How do you cover a surface where greasy side chains sit right beside charged ones? That was the problem posed by this site on a DUF2538 domain-containing protein from Staphylococcaceae. Its helices and loops displayed methionines, leucines and aromatic rings among acids, amides and hydroxyls, so a partner had to bury the former without stranding the latter away from water.

The target sequence was: MRKSYDKVTNIHEMMDNLEELIKNSNQPKIENEYFYLNHEHKELYLSLRSYFSESENNPSVDAACYITAIPEIYEVVNIFDHIFPLDWINHNGKLSDEFKKLRPHMQYIALAAAEASNIKFNTRPALSLGMDYWNIEQLKVFWQYTIIRRKNAM

The starting design, a three-helix minibinder of 77 residues, was: MRELRESLRALFRSLEGMEGVPPREVMREGLRGFRAILRAVEESYGIQLSDEVFSEAVRLFIEEVRKIIERRQRRQQ

Computed backbone of the complex, before any changes:
């Protein structure tokens, strides 16, 4: 309701704002695209980045959103109870059940990103394992992750 | 835009009715439904939302879902 900002959902105002936003959307998008596995990966990344608002000013959070937004990962991960987008990998100091459901190549991508974020496990080095098993698209995903992670290294 | 409002009302009603469902699943289902609605809008009007508009639309939606989750948690305390 419009009467209390903190207590009542103002769904009508939200709908009005959304309609105005969509009606004013007429700009062509011409810029360097990140690499995405597919359109779903991009939509999930943008959604997670909007959910984790710290990502705007924190490349570590931003890059973590990019990894967890991989559709194969997003499908098995419940990210919305976590403060950091890669926290789902860890359950009480061990690899989580969600992590164990992933195919090996995705496990190695997630672990390599976790290691770069100071989340470590007693496993073989994930980057070394990835180099033996990643196909070209998976290499591009990891490369894109590193670019996002270091976007403010100027 | 009548179709957008009707779809959104139905989605929010559905999320409100997810009794006993964990907040993380409410957010997940909400975002899935909202993305489908935005795609339907793009198809209906023959437009393509820019990344900036898509992200802002999702942000507005997320804030409303958070309010639903907060109301549910207060009722359980």
């Amino acid at each position: 309701m419009r009467k209390s900002y903190d207590k009542v959902t103002n769904i009508h105002e939200m709908m009005d704002n959304l309609e105005e936003l969509i009606k004013n959307s007429n700009q062509p998008k011409i810029e360097n695209e990140y690499f995405y596995l597919n359109h779903e990966h991009k939509e999930l990344y943008l959604s997670l980045r909007s959910y984790f608002s710290e990502s705007e000013n924190n490349p570590s959070v931003d890059a973590a959103c990019y990894i967890t937004a991989i559709p194969e990962i997003y499908e098995v991960v419940n990210i919305f109870d976590h403060i950091f987008p890669l926290d789902w990998i860890n359950h009480n100091g061990k690899l989580s059940d969600e992590f164990k459901k992933l195919r090996p190549h995705m496990q190695y991508i997630a672990l390599a990103a976790a290691e770069a974020s100071n989340i470590k496990f007693n496993t073989r080095p994930a980057l070394s394992l990835g180099m033996d098993y990643w196909n070209i698209e998976q290499l591009k995903v990891f490369w894109q992750y590193t670019i996002i992670r270091r976007k403010n290294a100027m | 835009m009548r179709e957008l409002r009707e779809s959104l009302r139905a989605l929010f009603r559905s999320l409100e009715g997810m009794e006993g469902v964990p907040p993380r699943e409410v957010m997940r289902e909400g975002l899935r439904g909202f993305r489908a609605i935005l795609r339907a809008v793009e198809e209906s009007y023959g437009i393509q939302l820019s990344d900036e508009v898509f992200s802002e639309a999702v942000r507005l939606f997320i804030e409303e879902v958070r309010k639903i989750i907060e109301r549910r948690q207060r009722r359980q305390q």

Every structure and effect described here was predicted by a model, and none was tested at the bench. Each step made one or more swaps in the parent sequence, meaning the best design up to that point.

The first step combined M1L, R24S and R35I, and what it produced was essentially unaltered predicted binding. In helix 2, serine 24 traded the arginine's salt bridge to target D81 for hydrogen bonds to target N78 and D81, while isoleucine 35 settled against target E43. At the binder's tip, leucine 1 lost the methionine's contact with target I22. Gains and losses may have cancelled, and the parent sequence stayed.

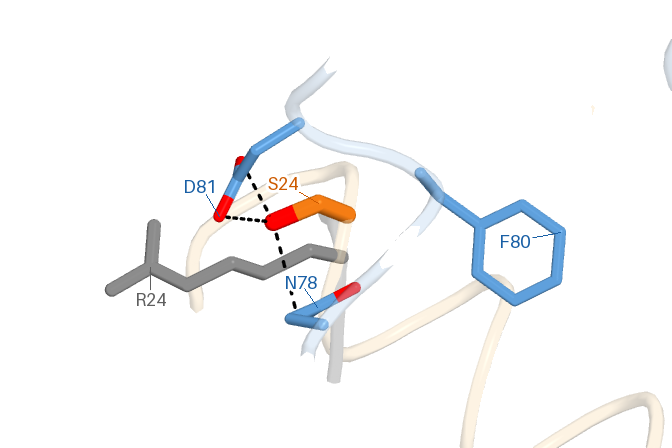
R24S beside target N78, F80 and D81, with the old side chain in gray, the new one in orange and target residues in blue. These views use one predicted model apiece and draw its polar contacts as dashes; the text follows the consensus of the predictions, so the two can differ.

E64G, when placed in the parent sequence, shifted predicted binding sharply for the worse. The helix 3 glutamate had rested on target M14, which glycine hardly reached, and binder F61 lost its hold on that methionine too. Glycine has no side chain and tends to loosen helices, and either property could have mattered.

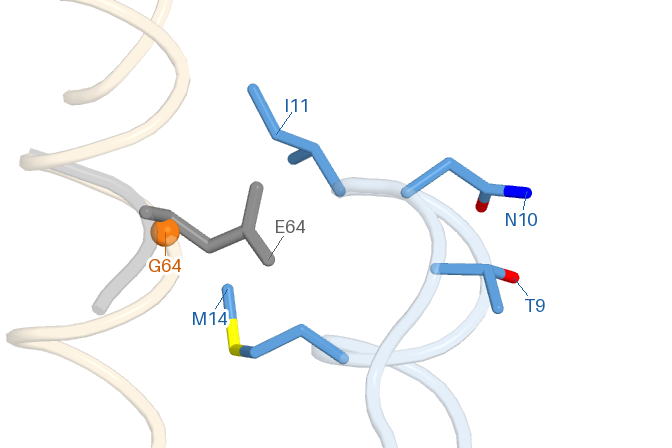
E64G with target T9, N10, I11 and M14.

Next came F54L, which made modelled binding much weaker. The phenylalanine, in helix 3, had lain against target E43 and L46, and with leucine the binder could not be placed reliably at all. Since leucine is also hydrophobic, the size or flat shape of the ring probably counted.

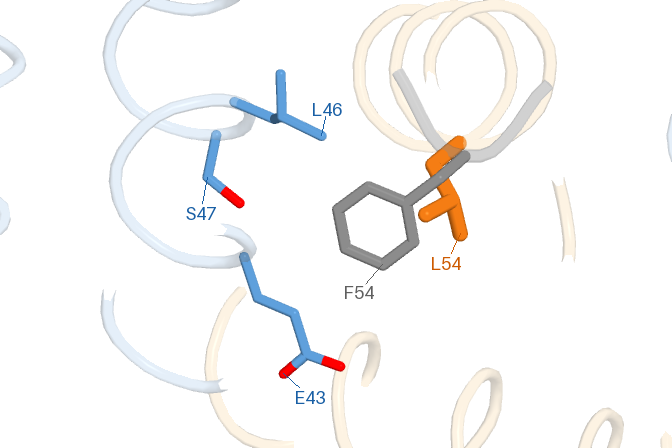
F54L with target E43, L46 and S47.

If you made F61N and R66F together, predicted binding went down. Asparagine 61 still touched target M14. Phenylalanine 66 spread across target Y5, S47, S50 and Y51, but gave up the arginine's hydrogen bond to the Y51 backbone, and helix 2 lost hydrogen bonds to target E75 and N78. The broader contact apparently did not compensate, though either swap could have been responsible.

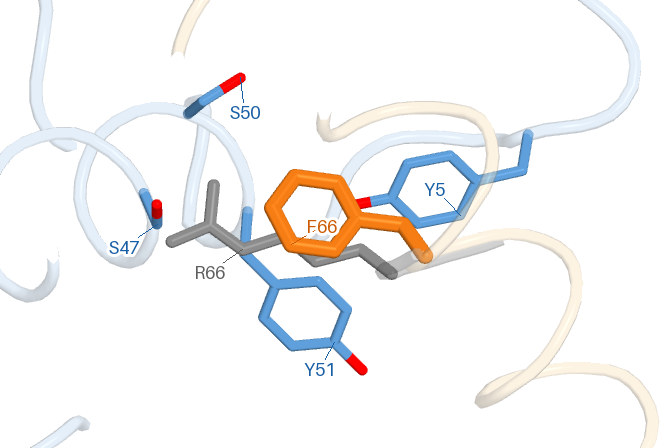
R66F with target Y5, S47, S50 and Y51, the old binder laid onto the new pose.

What V53T produced was tighter predicted binding. Valine and threonine both leaned on target L21 from the start of helix 3, so the contacts at this stage did not explain the gain. Threonine keeps valine's branched shape and adds a hydroxyl, which may have suited the polar rim of a greasy patch. This variant became the parent sequence.

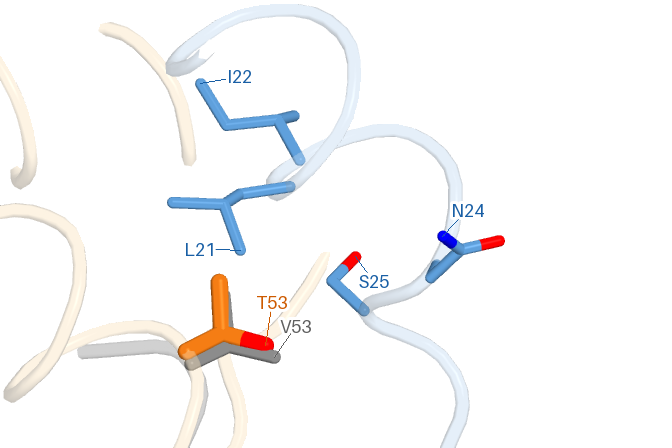
V53T with target L21, I22, N24 and S25.

Placed in that new parent, Q48R, S50Y and E64I shifted computed binding unfavorably. In the binder's loop, arginine 48 found no lasting partner and tyrosine 50 met target Q27 and P28, whereas both old residues had grazed target S25. Isoleucine 64 extended its contacts from target M14 to N10 and I11. Touching more of the target was evidently not enough, and the source of the cost was unclear.

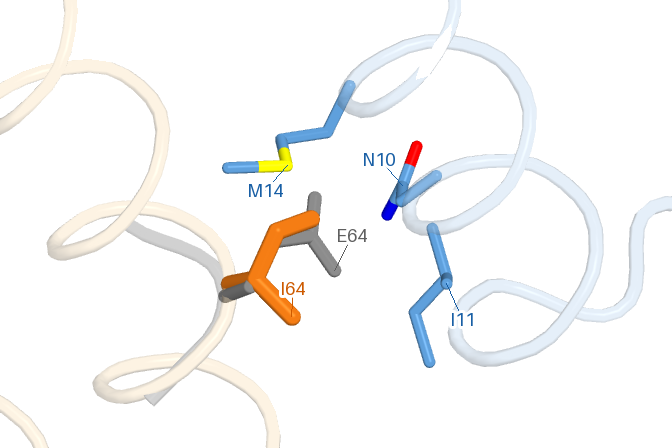
E64I with target N10, I11 and M14.

D51V, F54V and S55H together made predicted binding far weaker. In the parent, binder D51 had formed a salt bridge with target K42, F54 had covered target E43 and L46, and the backbone at binder S55 had hydrogen-bonded to target S50. The variant had no dependable binding arrangement. Losing the ring might have sufficed, given F54L, but the other swaps were not tried alone.

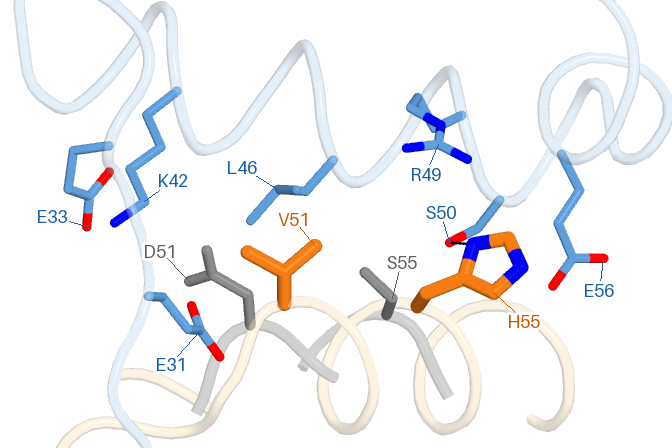
S55H and D51V with target residues including E33, K42, L46 and S50.

If you made R24S and R35I, now with threonine 53 present and without M1L, modelled binding went up. Serine again replaced the salt bridge to target D81 with hydrogen bonds to target N78 and D81. Isoleucine 35, like the arginine before it, only brushed the target near E43 and S47, and binder R28 lost a salt bridge to target E75. The contacts offered no obvious cause, but both swaps were carried forward.

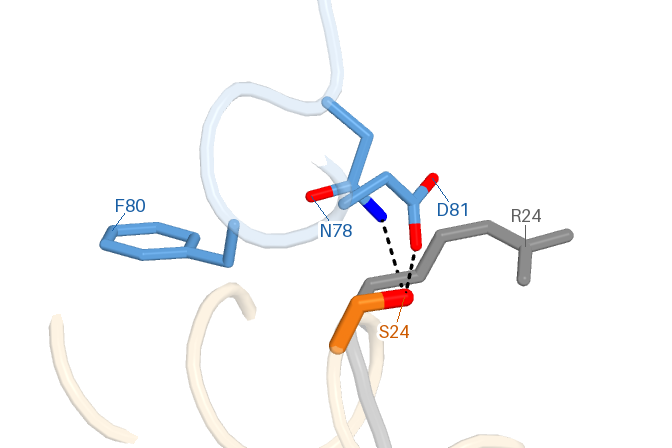
R24S with target N78, F80 and D81.

What the reversal S24R produced was about the same predicted binding. Arginine regained its salt bridge to target D81 in place of the serine's side-chain hydrogen bonds, and both residues contacted target F80. Either polar solution seemed acceptable, which pointed to R35I as the likelier source of the preceding gain. The parent sequence kept its serine.

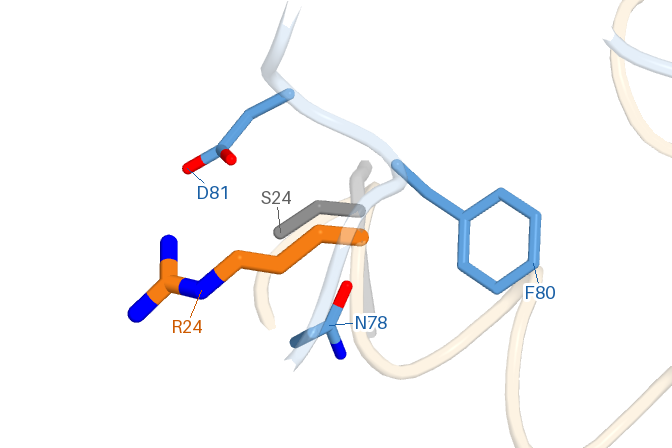
S24R with target N78, F80 and D81.

L49Q and R59V, introduced together, moved predicted binding far in the unfavorable direction. Glutamine 49 kept the leucine's contact with target I22 and added a hydrogen bond to target S25, while valine 59 pressed more closely on target S50 than arginine had. However, binder V41 came off target I22, and binder R66 stopped lying against target Y51. One possibility was that a polar amide disturbed the hydrophobic cluster around that isoleucine.

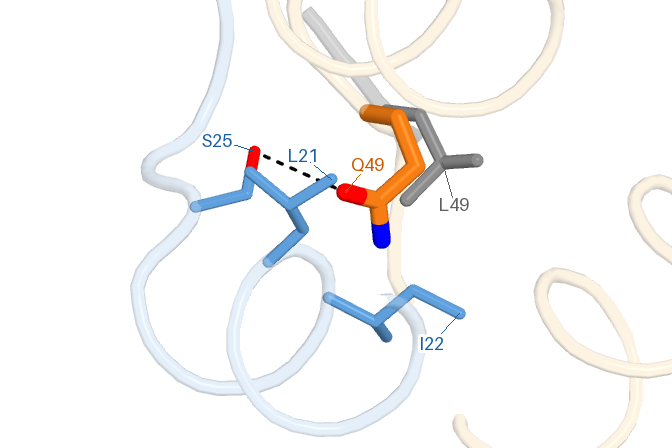
L49Q with target L21, I22 and S25.

The combination of S24I, F61W and R66P made computed binding much weaker. No trustworthy pose emerged, so only the old contacts could guide an explanation. Isoleucine removed the hydroxyl that had bonded to target N78 and D81, tryptophan enlarged the ring beside target M14, and proline replaced the arginine that had engaged target Y51. Proline might also have broken helix 3.

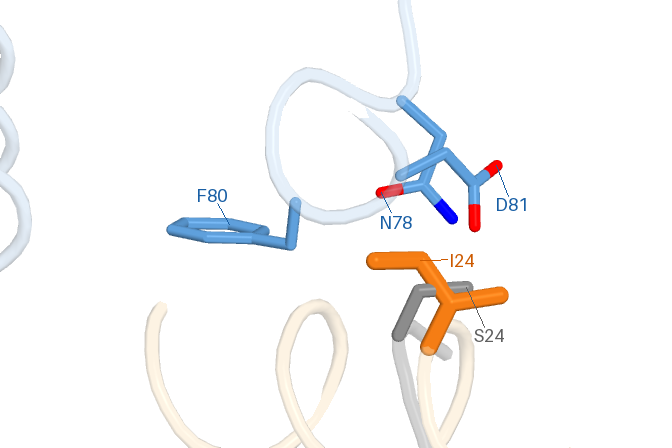
S24I with target N78, F80 and D81, the variant laid onto the earlier design's pose.

If you made F54N and L60I, predicted binding fell steeply. Again the binder's position was uncertain. Leucine 60 had touched target M14 and N17, and isoleucine's different branching may have fitted poorly. Asparagine, meanwhile, took the ring away from target E43 and L46, a loss shared with the earlier leucine and valine variants at binder position 54.

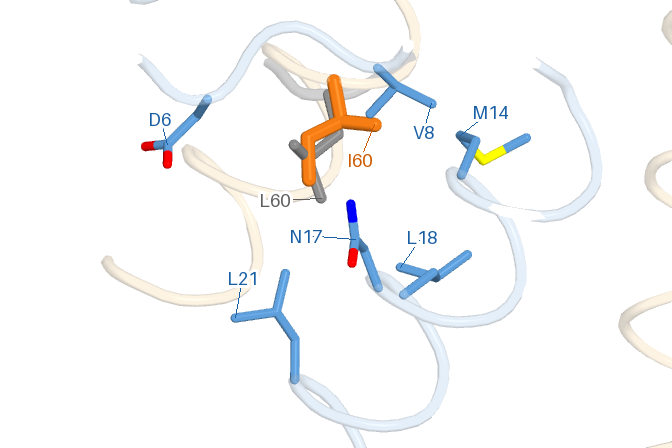
L60I with target residues including M14, N17, L18 and L21.

What L38Y produced was far weaker modelled binding. This helix 2 leucine had only skimmed target I22, and tyrosine made no persistent contact. Binder V41 lost target I22, and the backbone at binder S50 lost a hydrogen bond to target S25. The larger ring probably displaced its neighbors, showing how a residue with little direct contact could still matter.

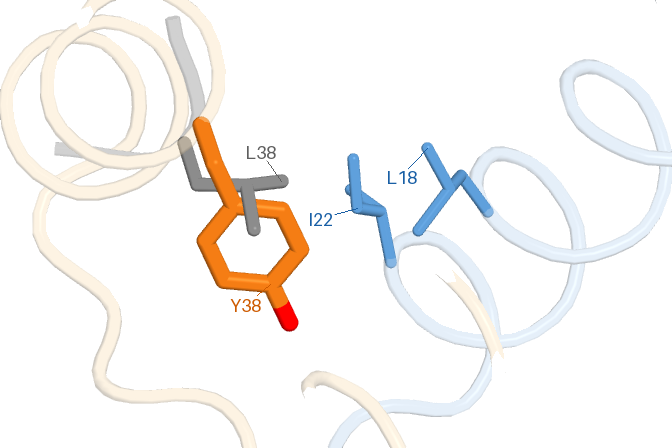
L38Y with target L18 and I22.

I35V and R75K, when placed in the parent sequence, shifted predicted binding unfavorably. Valine grazed target E43 and S47 much as isoleucine had, and neither residue at binder position 75 engaged the target steadily. Farther off, binder F12 lost target M14 and binder E25 lost its hydrogen bond to target N78. The local contacts did not reveal why.

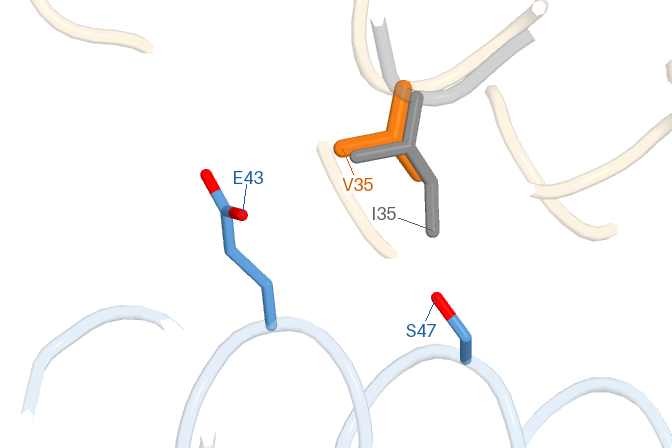
I35V with target E43 and S47.

Over in helix 1, L8Y made computed binding weaker. Tyrosine kept the leucine's contact with target M15 and reached target I11 as well. Yet binder R5, R9 and F12 lost their packing against target E19, M15 and M14, respectively. The extra bulk seemed to win its new contact at the expense of the surrounding helix.

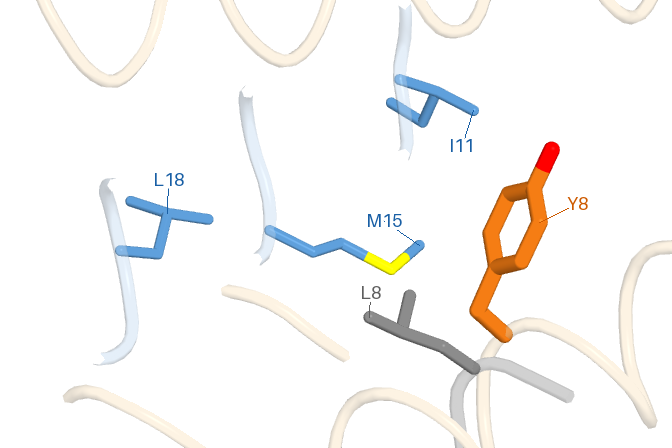
L8Y with target I11, M15 and L18.

If you made T53Q, predicted binding dropped a long way. In this parent, threonine touched target L21 and S25 and hydrogen-bonded to the latter. Glutamine retained only the packing against S25, and the backbone bond from binder S50 to that serine also disappeared. Polarity alone was apparently insufficient, and a short, branched side chain probably reached both partners more easily.

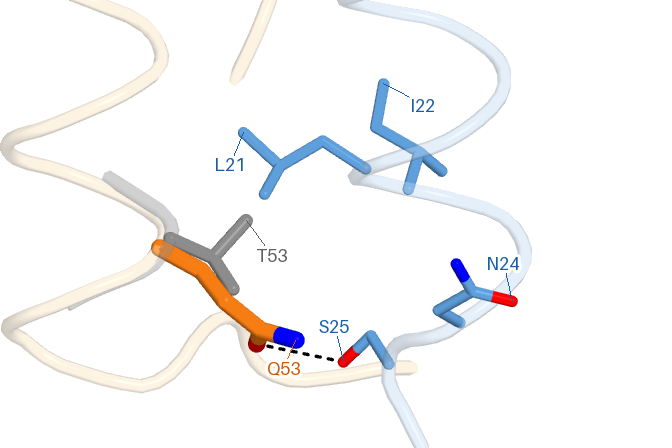
T53Q with target L21, I22, N24 and S25.

What S7K, M27W and R59K produced was tighter predicted binding. Tryptophan 27 took over the methionine's contacts with target Y51 and F80, plausibly offering those rings a broader surface. Where arginine 59 had just brushed target S50, lysine lay against it and formed a salt bridge with target E56. Position 7 had no stable partner before or after. Binder R28 and R66 lost hydrogen bonds to the target backbone at V77 and Y51, so there were trade-offs. No swap could be credited individually, and all three entered the parent sequence.

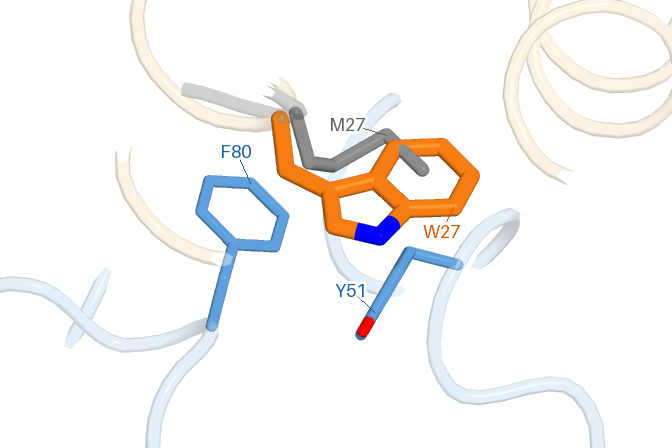
M27W with target Y51 and F80.

E25P and R28M, placed in that parent, shifted modelled binding heavily for the worse. Binder E25 had hydrogen-bonded to target N78, and R28 to the backbone of target Y74 and E75. The variant could not be positioned with confidence. Methionine cannot donate arginine's hydrogen bonds and proline may have distorted helix 2, so either could have contributed.

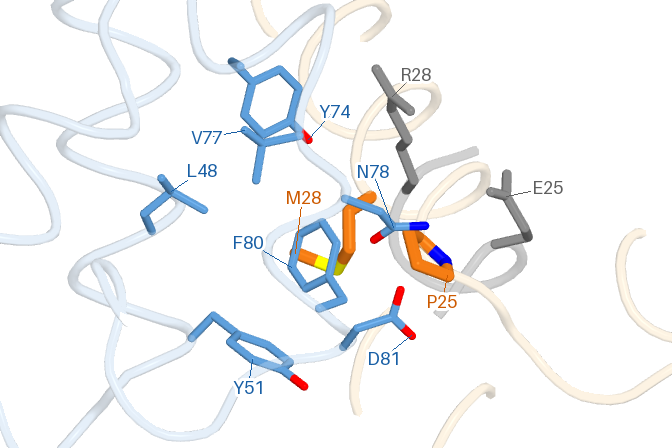
R28M and E25P with target residues including Y74, V77, N78 and F80, the variant laid onto the earlier design's pose.

The best design overall thus carried S7K, R24S, M27W, R35I, V53T and R59K. It was predicted to bind far better than the start, with a confidently modelled interface.

Its sequence was: MRELREKLRALFRSLEGMEGVPPSEVWREGLRGFIAILRAVEESYGIQLSDETFSEAVKLFIEEVRKIIERRQRRQQ

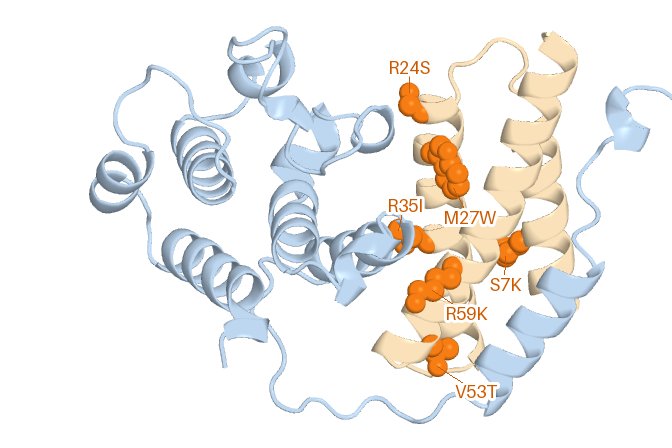
The whole final complex, with the target in pale blue, the binder in pale orange and side chains that differ from the start as orange spheres.

So what did this target want from a binder? The predictions favored closely fitted hydrophobic cover for the target stretch from I11 to I22, supplied by binder L4, L8, F12, F34, V41, L49, L60 and F61. They favored phenylalanine at binder position 54 against target E43 and L46, and threonine at 53 between target L21 and S25. With less certainty, because the swaps came in groups, they favored isoleucine at 35, a large aromatic at 27 against target Y51 and F80, and lysine at 59 near target E56. Binder position 24 accepted either serine or arginine opposite target D81, and the best design kept the polar contacts of its own E25, R28 and D51.

The predictions argued against shrinking binder F54, lengthening T53 to glutamine, putting glycine at 64, or crowding tyrosine into 8 or 38. Combinations that put proline into a helix also fared badly. Above all, they favored preserving the fit of neighboring side chains, since several variants gained a contact at the swapped position and still lost ground.